The surface covered by this 81-residue minibinder is a patch of helices and loops, where nonpolar side chains lie among lysines and arginines, bordered by a phenylalanine-bearing turn. It belongs to a SUF system NifU family Fe-S cluster assembly protein from Chloroflexota. Every structure here is a prediction, and every statement about binding is inferred from those structures, with nothing measured.

Target sequence: MSSNSELQFDGIYDDLIMDHYRNPRNRNPISKPHIEHSDWNPFCGDEVSVTIGINKYDRISGICVVAEGCSILQASASIMSVLLSDQKIADVLAFFEDFKYMMDTSCLSSSTEVSPEIAALRTIRKYPVRVKCVMLPWVTIRDAVKSYLS

Starting binder: QEEEEEYEKEFRELFDRLLRKFEEYEYEAEIELKWMDEDGRVLIFFDDEDPQAYYFKSLKQAIKFLKWLFDDDFDYNFEIN

Folding the sequences together gives this model.
Amino acid sequence: MSSNSELQFDGIYDDLIMDHYRNPRNRNPISKPHIEHSDWNPFCGDEVSVTIGINKYDRISGICVVAEGCSILQASASIMSVLLSDQKIADVLAFFEDFKYMMDTSCLSSSTEVSPEIAALRTIRKYPVRVKCVMLPWVTIRDAVKSYLS
Amino acid sequence: QEEEEEYEKEFRELFDRLLRKFEEYEYEAEIELKWMDEDGRVLIFFDDEDPQAYYFKSLKQAIKFLKWLFDDDFDYNFEIN
Repeated sequence: MSSNSELQFDGIYDDLIMDHYRNPRNRNPISKPHIEHSDWNPFCGDEVSVTIGINKYDRISGICVVAEGCSILQASASIMSVLLSDQKIADVLAFFEDFKYMMDTSCLSSSTEVSPEIAALRTIRKYPVRVKCVMLPWVTIRDAVKSYLS
Repeated sequence: QEEEEEYEKEFRELFDRLLRKFEEYEYEAEIELKWMDEDGRVLIFFDDEDPQAYYFKSLKQAIKFLKWLFDDDFDYNFEIN
């Protein structure tokens, strides 16, 4: 009931954002994960928990991302989980920096080609409060992987 | 008294900066300072069509929030008290 109105409350989100909110990916628990980490938004209490399994080739073999909070947070978490699946763990921090650069509101380049999922999230960068919702899953993965590799 | 006046000045400078940033991006929604009382309580509305109200019980909290919005390092690990 109220969740449908929340999905339409400020206009039409990109279809990919709506799909990932309505059908979140990678919510199944990981058996014996190598990484477990959580972060939260200190002002609204939105929370992200990430667990990651790493195979013998140092690639992400399984990822579970659970987000509690607004719709854009949940969509961002789901999108991130898909994009990071089967990536080398050593490449995750560079992937984060590329994403952060693209979301930076001071860098309004529209000519950079990115995946449709990243392009969908990029549309949010002109809303500073919502950017913090988009970024929380990515910050969680940054902190998790930094801790693992240190 | 003196501390409260400095907080109010800092808050208003940060809020004006936020407004200018939204003007730069050609708003699709409005941001409005609905009220600020003498105790430093602040209410800010975002997005007209489905307003999101942000209530702060002190100017200090409101200032932390505005600074955090401009934080390019995306540091979420701090206490707001």

Each round mutates the template, meaning the best binder so far, and is judged against it.

## Round 1: D50G+N77K

Both positions lie in binder loops. Asp50 has no lasting contact with the target, and Asn77 grazes the target's Asp39 and Asp143. The pair is predicted to bind more weakly. Lys77 forms salt bridges with both aspartates, but the binder's Tyr54 and Leu69 leave the target's Val129. The new charge pairs may not repay the lost nonpolar contact.

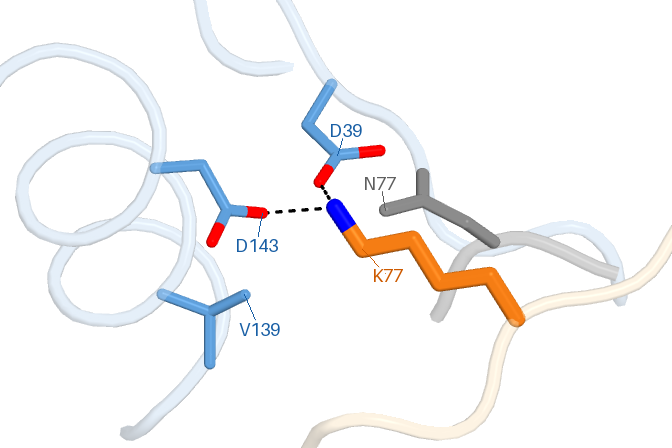
N77K beside the target's Asp39, Val139 and Asp143, with the old side chain gray, the new one orange and target residues blue. Throughout, dashed lines are the polar contacts of just the one model drawn; some don't hold up in repeat predictions, and the text doesn't count them.

## Round 2: D50G

The mutation at the noncontacting Asp50 now comes alone, and it scores below the template. Gly50 brushes the target's Asn4, while the binder's Glu28 loses its hold on the target's Tyr127. Glycine may loosen this loop, although the contacts explain little.

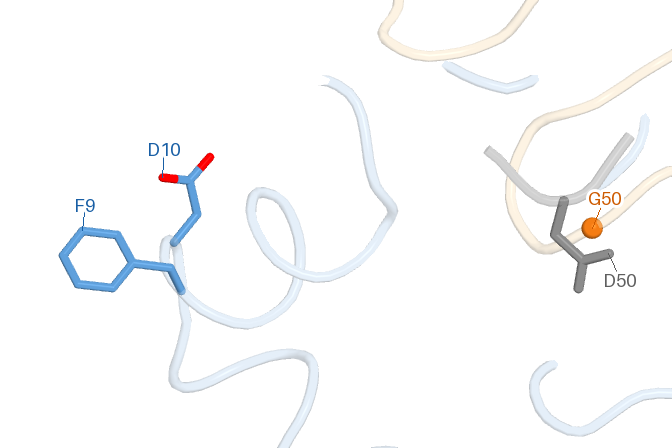
D50G with the target's Phe9 and Asp10.

## Round 3: F46M+L69W

Phe46, in the binder's second strand, and Leu69, in its second helix, both rest against the target's Val129. Their replacement is computed to be unfavorable. Both new residues still reach Val129, and Trp69 adds the neighboring Pro128, but the binder loses a salt bridge to Lys126 and a hydrogen bond to Arg142. The bulky indole may shift the fit, though the methionine could also be responsible.

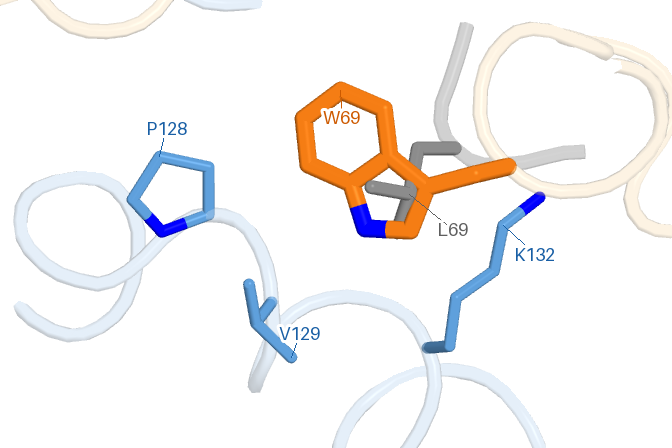
L69W with the target's Pro128, Val129 and Lys132.

## Round 4: Y25F+D71G

In the binder's loops, Tyr25 skims the target's Thr105, Ser106 and Leu108, and Asp71 makes a backbone hydrogen bond with Lys132. The variant underperforms in silico. Phe25 settles against Thr105 and Gly71 keeps the bond, but the binder's Phe74 loses its backbone bond to the target's Arg142. Added flexibility at position 71 is one possible cause.

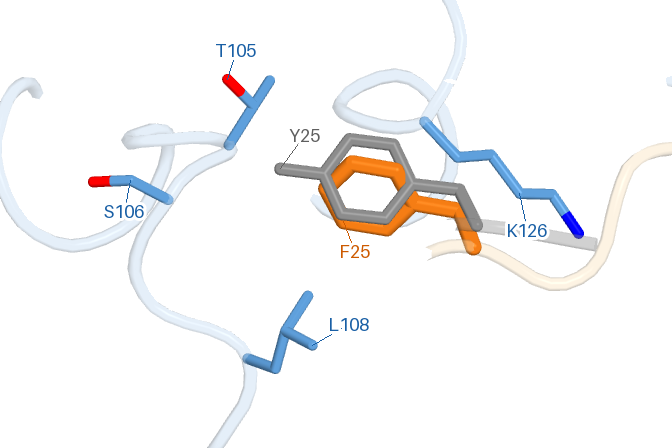
Y25F among the target's Thr105, Ser106, Leu108 and Lys126.

## Round 5: Y25K+D48E

Tyr25, with its light contacts around the target's Thr105, changes together with Asp48, a loop residue that does not engage the target. This design is predicted to bind more tightly and becomes the template. Lys25 remains peripheral. Glu48, however, lies against the target's Tyr127, Val129 and Arg130, hydrogen bonds to the backbone of the last two, and forms a salt bridge with Arg130. One extra methylene probably brings the carboxylate within reach, although the paired mutations cannot be credited separately.

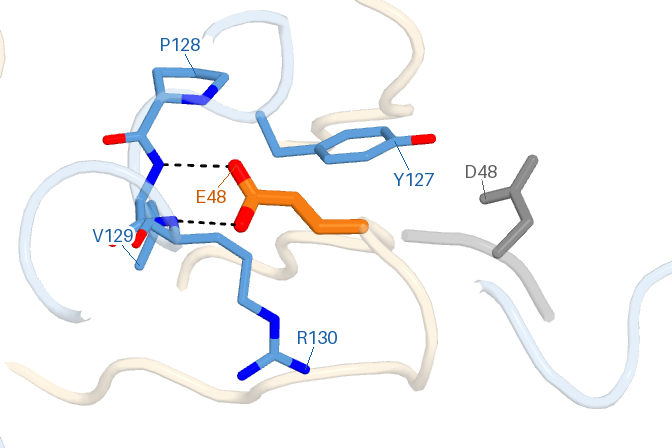
D48E with the target's Tyr127, Pro128, Val129 and Arg130, the old binder superposed on the new pose.

## Round 6: D50G

In the new template, the binder's Asp50 lightly touches the target's Ser5 and Arg130. Here glycine is favored by the calculation, and it is carried forward. Gly50 makes no sustained contact, but the binder's Lys25 gains a salt bridge to the target's Asp104 and a backbone bond to Thr105, and its Ala29 meets Pro128. The reversal from round 2 suggests an indirect, context-dependent effect: loop freedom may help only once Glu48 is anchored.

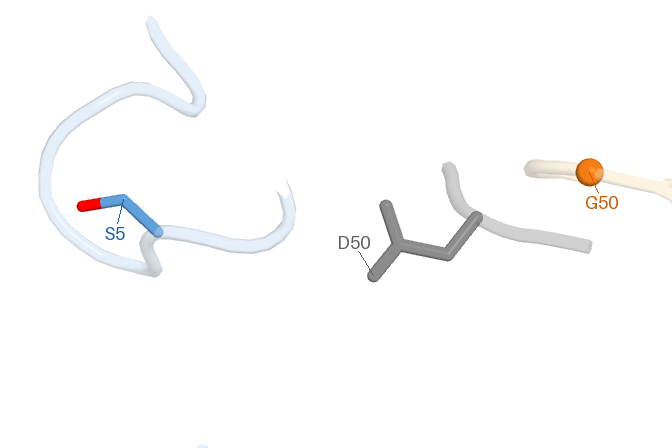
D50G near the target's Ser5.

## Round 7: Y54F+L69V

Tyr54, in the binder's third strand, now stands clear of the target, while Leu69 leans on the target's Pro128. The double mutant scores below the template. Phe54 only grazes Val129, and Val69 makes glancing contact with Pro128, Val129 and Lys132. Valine is shorter than leucine and less suited to a helix, which may account for the decline.

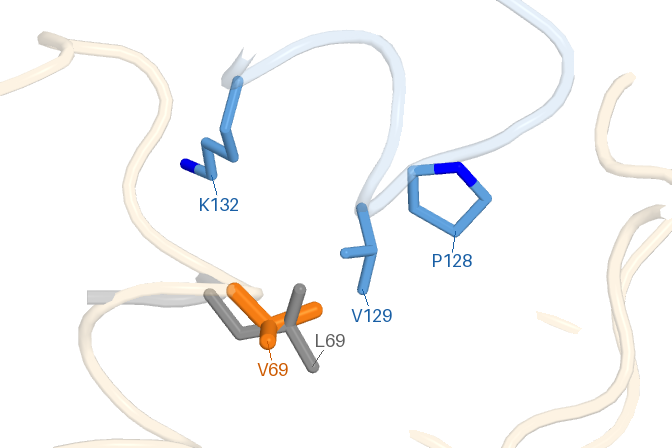
L69V with the target's Pro128, Val129 and Lys132.

## Round 8: F74L

The binder's loop residue Phe74 nestles among the target's Lys100, Val131, Lys132, Met135 and Val139, with a backbone bond to Arg142. Leucine is predicted to bind far more weakly. It keeps the bond and part of the packing but no longer reaches Val131 or Lys132. The pocket, lined partly by the hydrocarbon stems of lysines, appears to need the breadth of a ring.

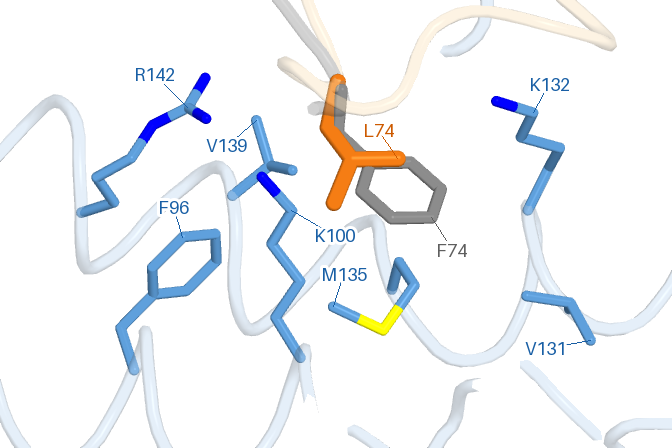
F74L among the target's Phe96, Lys100, Val131, Lys132, Met135, Val139 and Arg142.

## Round 9: L69G

This mutation removes the helical side chain that rests on the target's Pro128. It is strongly disfavored by the calculation. Gly69 scarcely meets the target, and although the binder's Phe70 now contacts Pro128 and Val129, its Lys25 and Ala29 lose contacts. Glycine likely both leaves a gap and destabilizes the helix.

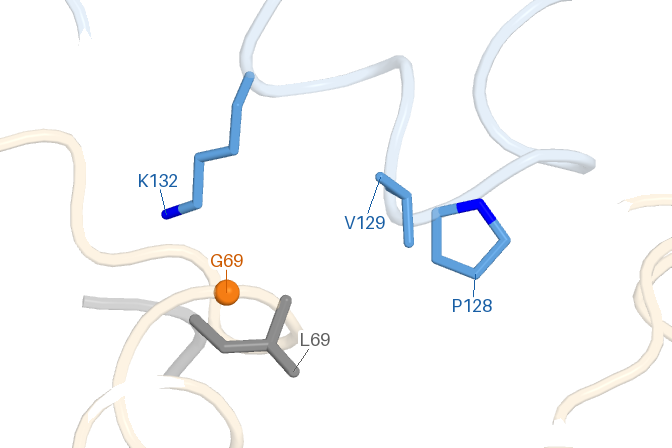
L69G with the target's Pro128, Val129 and Lys132.

## Round 10: P51M

Pro51, in the binder's third strand, has no regular partner on the target. Methionine scores about level with it, and the template stays. Met51 is equally uninvolved, while the binder's Glu48 takes over a salt bridge to the target's Arg130 from Glu49. That exchange may be roughly even.

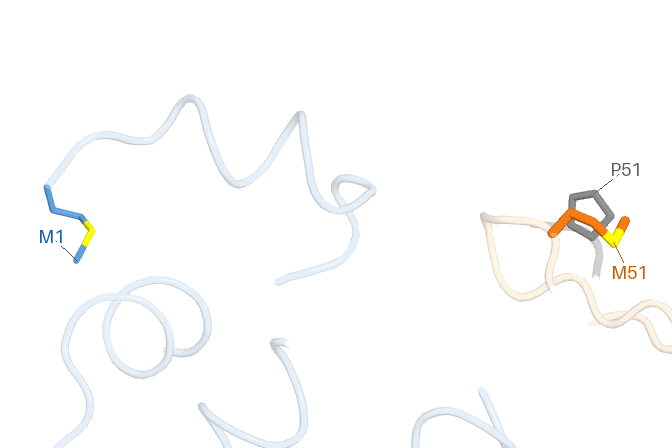
P51M with the target's Met1.

## Round 11: Y27I

The binder's loop residue Tyr27 spans the target's Thr105, Lys126 and Pro128. Isoleucine underperforms in silico by a wide margin. It retains only Pro128, and the binder's Leu69 loses contact with that proline. A compact, branched side chain probably cannot cover the area that a flat ring does.

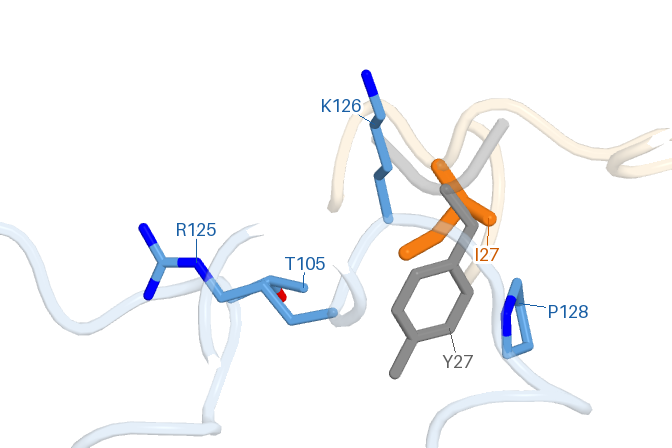
Y27I with the target's Thr105, Arg125, Lys126 and Pro128.

## Round 12: E49F+D72L

The binder's Glu49 hydrogen bonds to the target's Tyr13, lies against Tyr127 and pairs with Arg130. In another loop, Asp72 sits near the like charge of the target's Asp104. Making both hydrophobic is computed to be highly unfavorable. Phe49 contacts Ile12, Tyr127 and Arg130, and Leu72 contacts Lys100 and Asp104, but Glu49's polar bonds disappear, as does the backbone bond from the binder's Phe74 to Arg142. Relieving a repulsion seems not to offset these losses, and either mutation could be at fault.

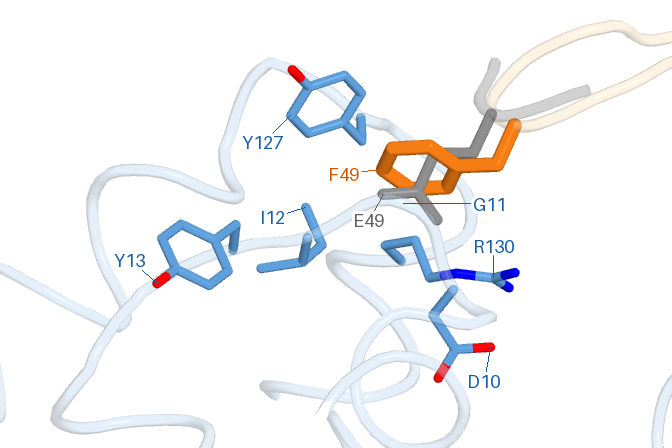
E49F with the target's Asp10, Gly11, Ile12, Tyr13, Tyr127 and Arg130.

## Round 13: Y54R+F74I

The binder's noncontacting Tyr54 changes along with Phe74, which fills the pocket around the target's Met135. The result scores far below the template. Arg54 brushes the target's Phe43, and Ile74 gives up the pocket, keeping only a faint contact with Arg142. Arginine may contribute, but the result agrees with round 8: an aliphatic residue seems a poor substitute for this ring.

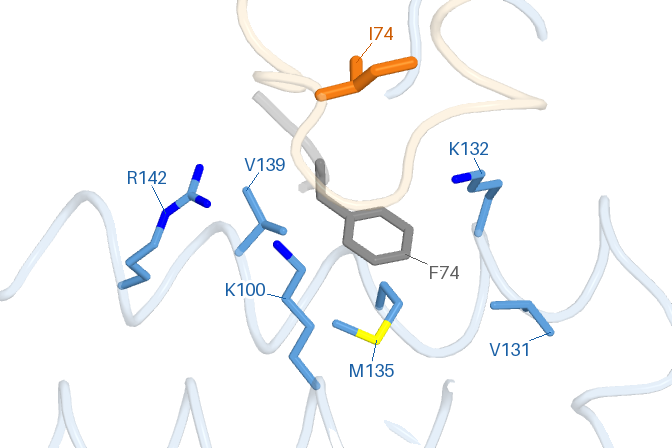
F74I with the target's Lys100, Val131, Lys132, Met135, Val139 and Arg142.

## Round 14: E48A

The binder's Glu48 lies along the target's Tyr127 and Val129 and hydrogen bonds to the backbone of Val129 and Arg130. With alanine, the binder is predicted to bind much more weakly. Only a light touch on Tyr127 survives. This single mutation shows that the side chain matters in the model, presumably for both its reach and its carboxylate.

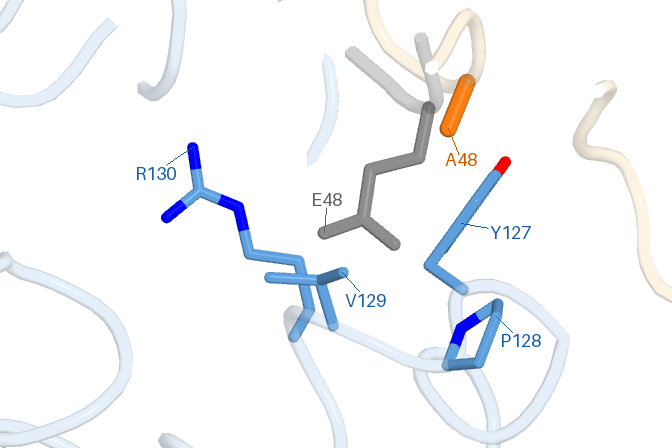
E48A with the target's Tyr127, Pro128, Val129 and Arg130.

## Round 15: Y27L+L69D

The binder's Tyr27 and Leu69 both bear on the target's Pro128, and the tyrosine also covers Thr105 and Lys126. The calculation heavily disfavors the pair. The variant cannot be placed reliably on the target, so its contacts are unknown. Losing the ring while putting a charge against a nonpolar patch plausibly undermines the interface.

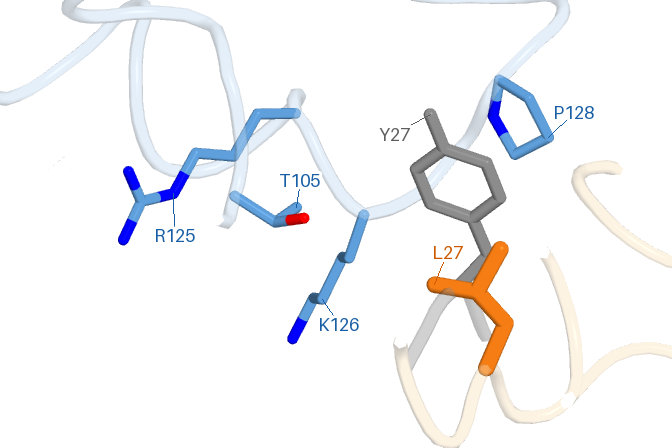
Y27L with the target's Thr105, Arg125, Lys126 and Pro128, the variant superposed on the earlier design's pose.

## Round 16: E48M+E49V

Both glutamates in this binder loop change: Glu48, bonded to the target's backbone at Val129 and Arg130, and Glu49, bonded to Tyr13 and Arg130. The variant greatly underperforms in silico. Met48 still lies against Tyr127 and Val129, and Val49 meets Ile12, Tyr13 and Tyr127, but the polar bonds are gone. Nonpolar contact apparently cannot replace them.

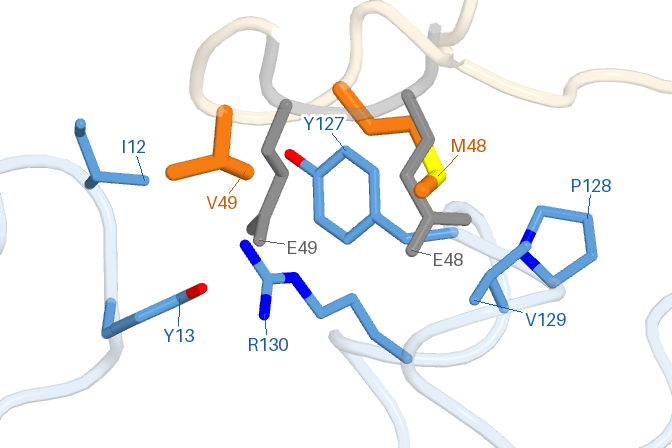
E48M+E49V with the target's Ile12, Tyr13, Tyr127, Pro128, Val129 and Arg130.

## Round 17: E48F

An aromatic ring replaces the binder's Glu48, the partner of the target's backbone at Val129 and Arg130. The mutation is computed to be very unfavorable. Phe48 contacts Tyr127 and Arg130 but makes neither hydrogen bond. Alanine, methionine and phenylalanine differ widely in size, so their shared lack of a good acceptor for backbone NH groups is the likely explanation.

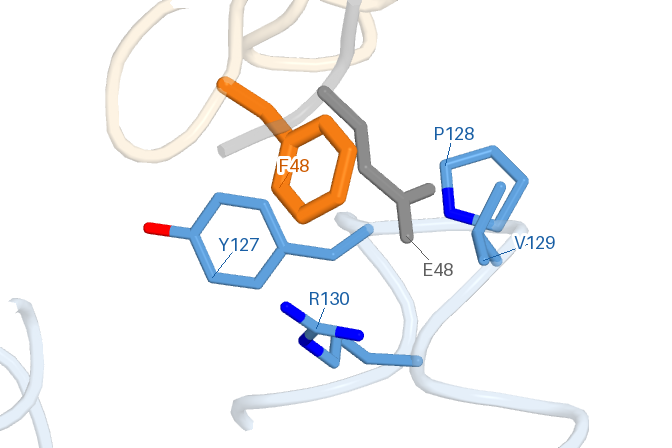
E48F with the target's Tyr127, Pro128, Val129 and Arg130.

## Round 18: F22V+D73E

Phe22, in the binder's first helix, rests on the target's Pro128. The loop residue Asp73 has a salt bridge to the target's Lys100 and a backbone bond to Arg142. The pair outperforms the template in silico and replaces it. Val22 leaves the interface, and Glu73 keeps only the backbone bond. Elsewhere, the binder's Glu48, Phe56 and Tyr76 gain contact with the target's Arg130, Phe43 and Pro42, respectively, while Lys25 and Tyr27 let go of Thr105. The binder may be reseating itself, but the local contacts do not explain the gain.

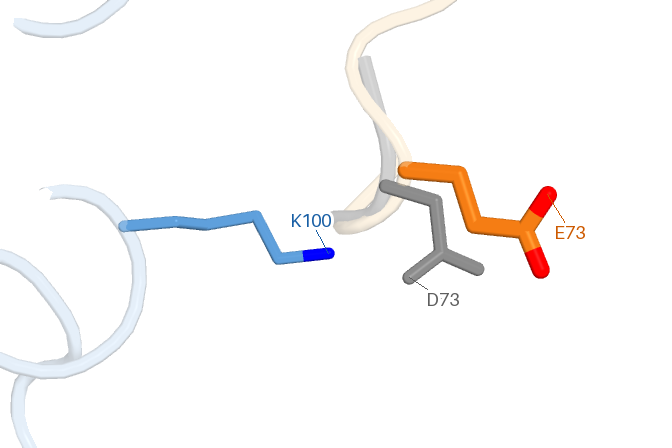
D73E beside the target's Lys100.

## Round 19: E49F+Y54F

The binder's Glu49 now touches only the target's Tyr127, and Tyr54 skims Val129. Two phenylalanines leave predicted binding essentially unchanged, so the template stays. Phe49 spreads over the target's Ile12, Tyr13, Ile72, Tyr127 and Arg130, with a backbone bond to the arginine, and Phe54 sits on Val129. More contact thus brings no computed benefit. The contrast with round 12 may implicate D72L, or reflect that Glu49 here has no polar bonds to lose.

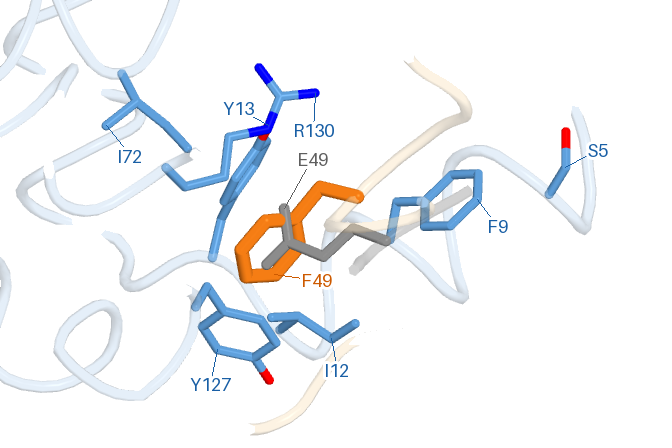
E49F with the target's Ser5, Phe9, Ile12, Tyr13, Ile72, Tyr127 and Arg130.

## The final design and its interface

The best design comes from round 18 and carries F22V+Y25K+D48E+D50G+D73E. It scores far above the starting binder, and its interface is predicted with confidence.

Final binder: QEEEEEYEKEFRELFDRLLRKVEEKEYEAEIELKWMDEDGRVLIFFDEEGPQAYYFKSLKQAIKFLKWLFDDEFDYNFEIN

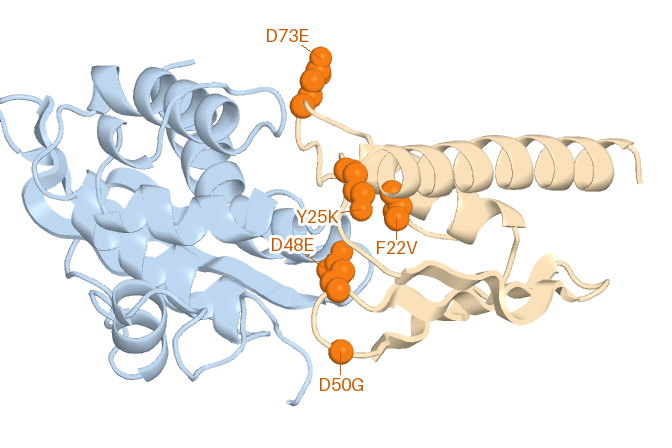
The final complex, with the target pale blue, the binder pale orange and the side chains that differ from the start as orange spheres.

The predictions favor a binder with glutamate at 48, long enough to hydrogen bond to the target's backbone at Val129 and Arg130, and phenylalanine at 74, filling the pocket between the target's Lys100, Val131, Lys132, Met135 and Val139. The target's exposed Pro128 and Val129 are best covered by tyrosine at binder position 27 and leucine at 69, with Phe46 alongside.

The binder's Phe56, Phe65, Trp68, Phe78 and Ile80 gather around the target's Phe43, and its Tyr76 reaches Pro42, Lys132, Leu136 and Val139. These residues are never mutated, so their role is inferred from structure alone, as is that of the backbone hydrogen bonds to the target's Lys126, Lys132 and Arg142.

The calculations argue against nonpolar residues at binder position 48, aliphatic replacements for the rings at 27 and 74, and glycine at 69, where variants with valine, tryptophan or aspartate also score lower. Position 51 accepts methionine, while the effects at 49 and 50 seem to depend on context. Above all, the predictions favor preserving the central hydrogen bonds and close-fitting hydrophobic side chains over adding contacts at the rim.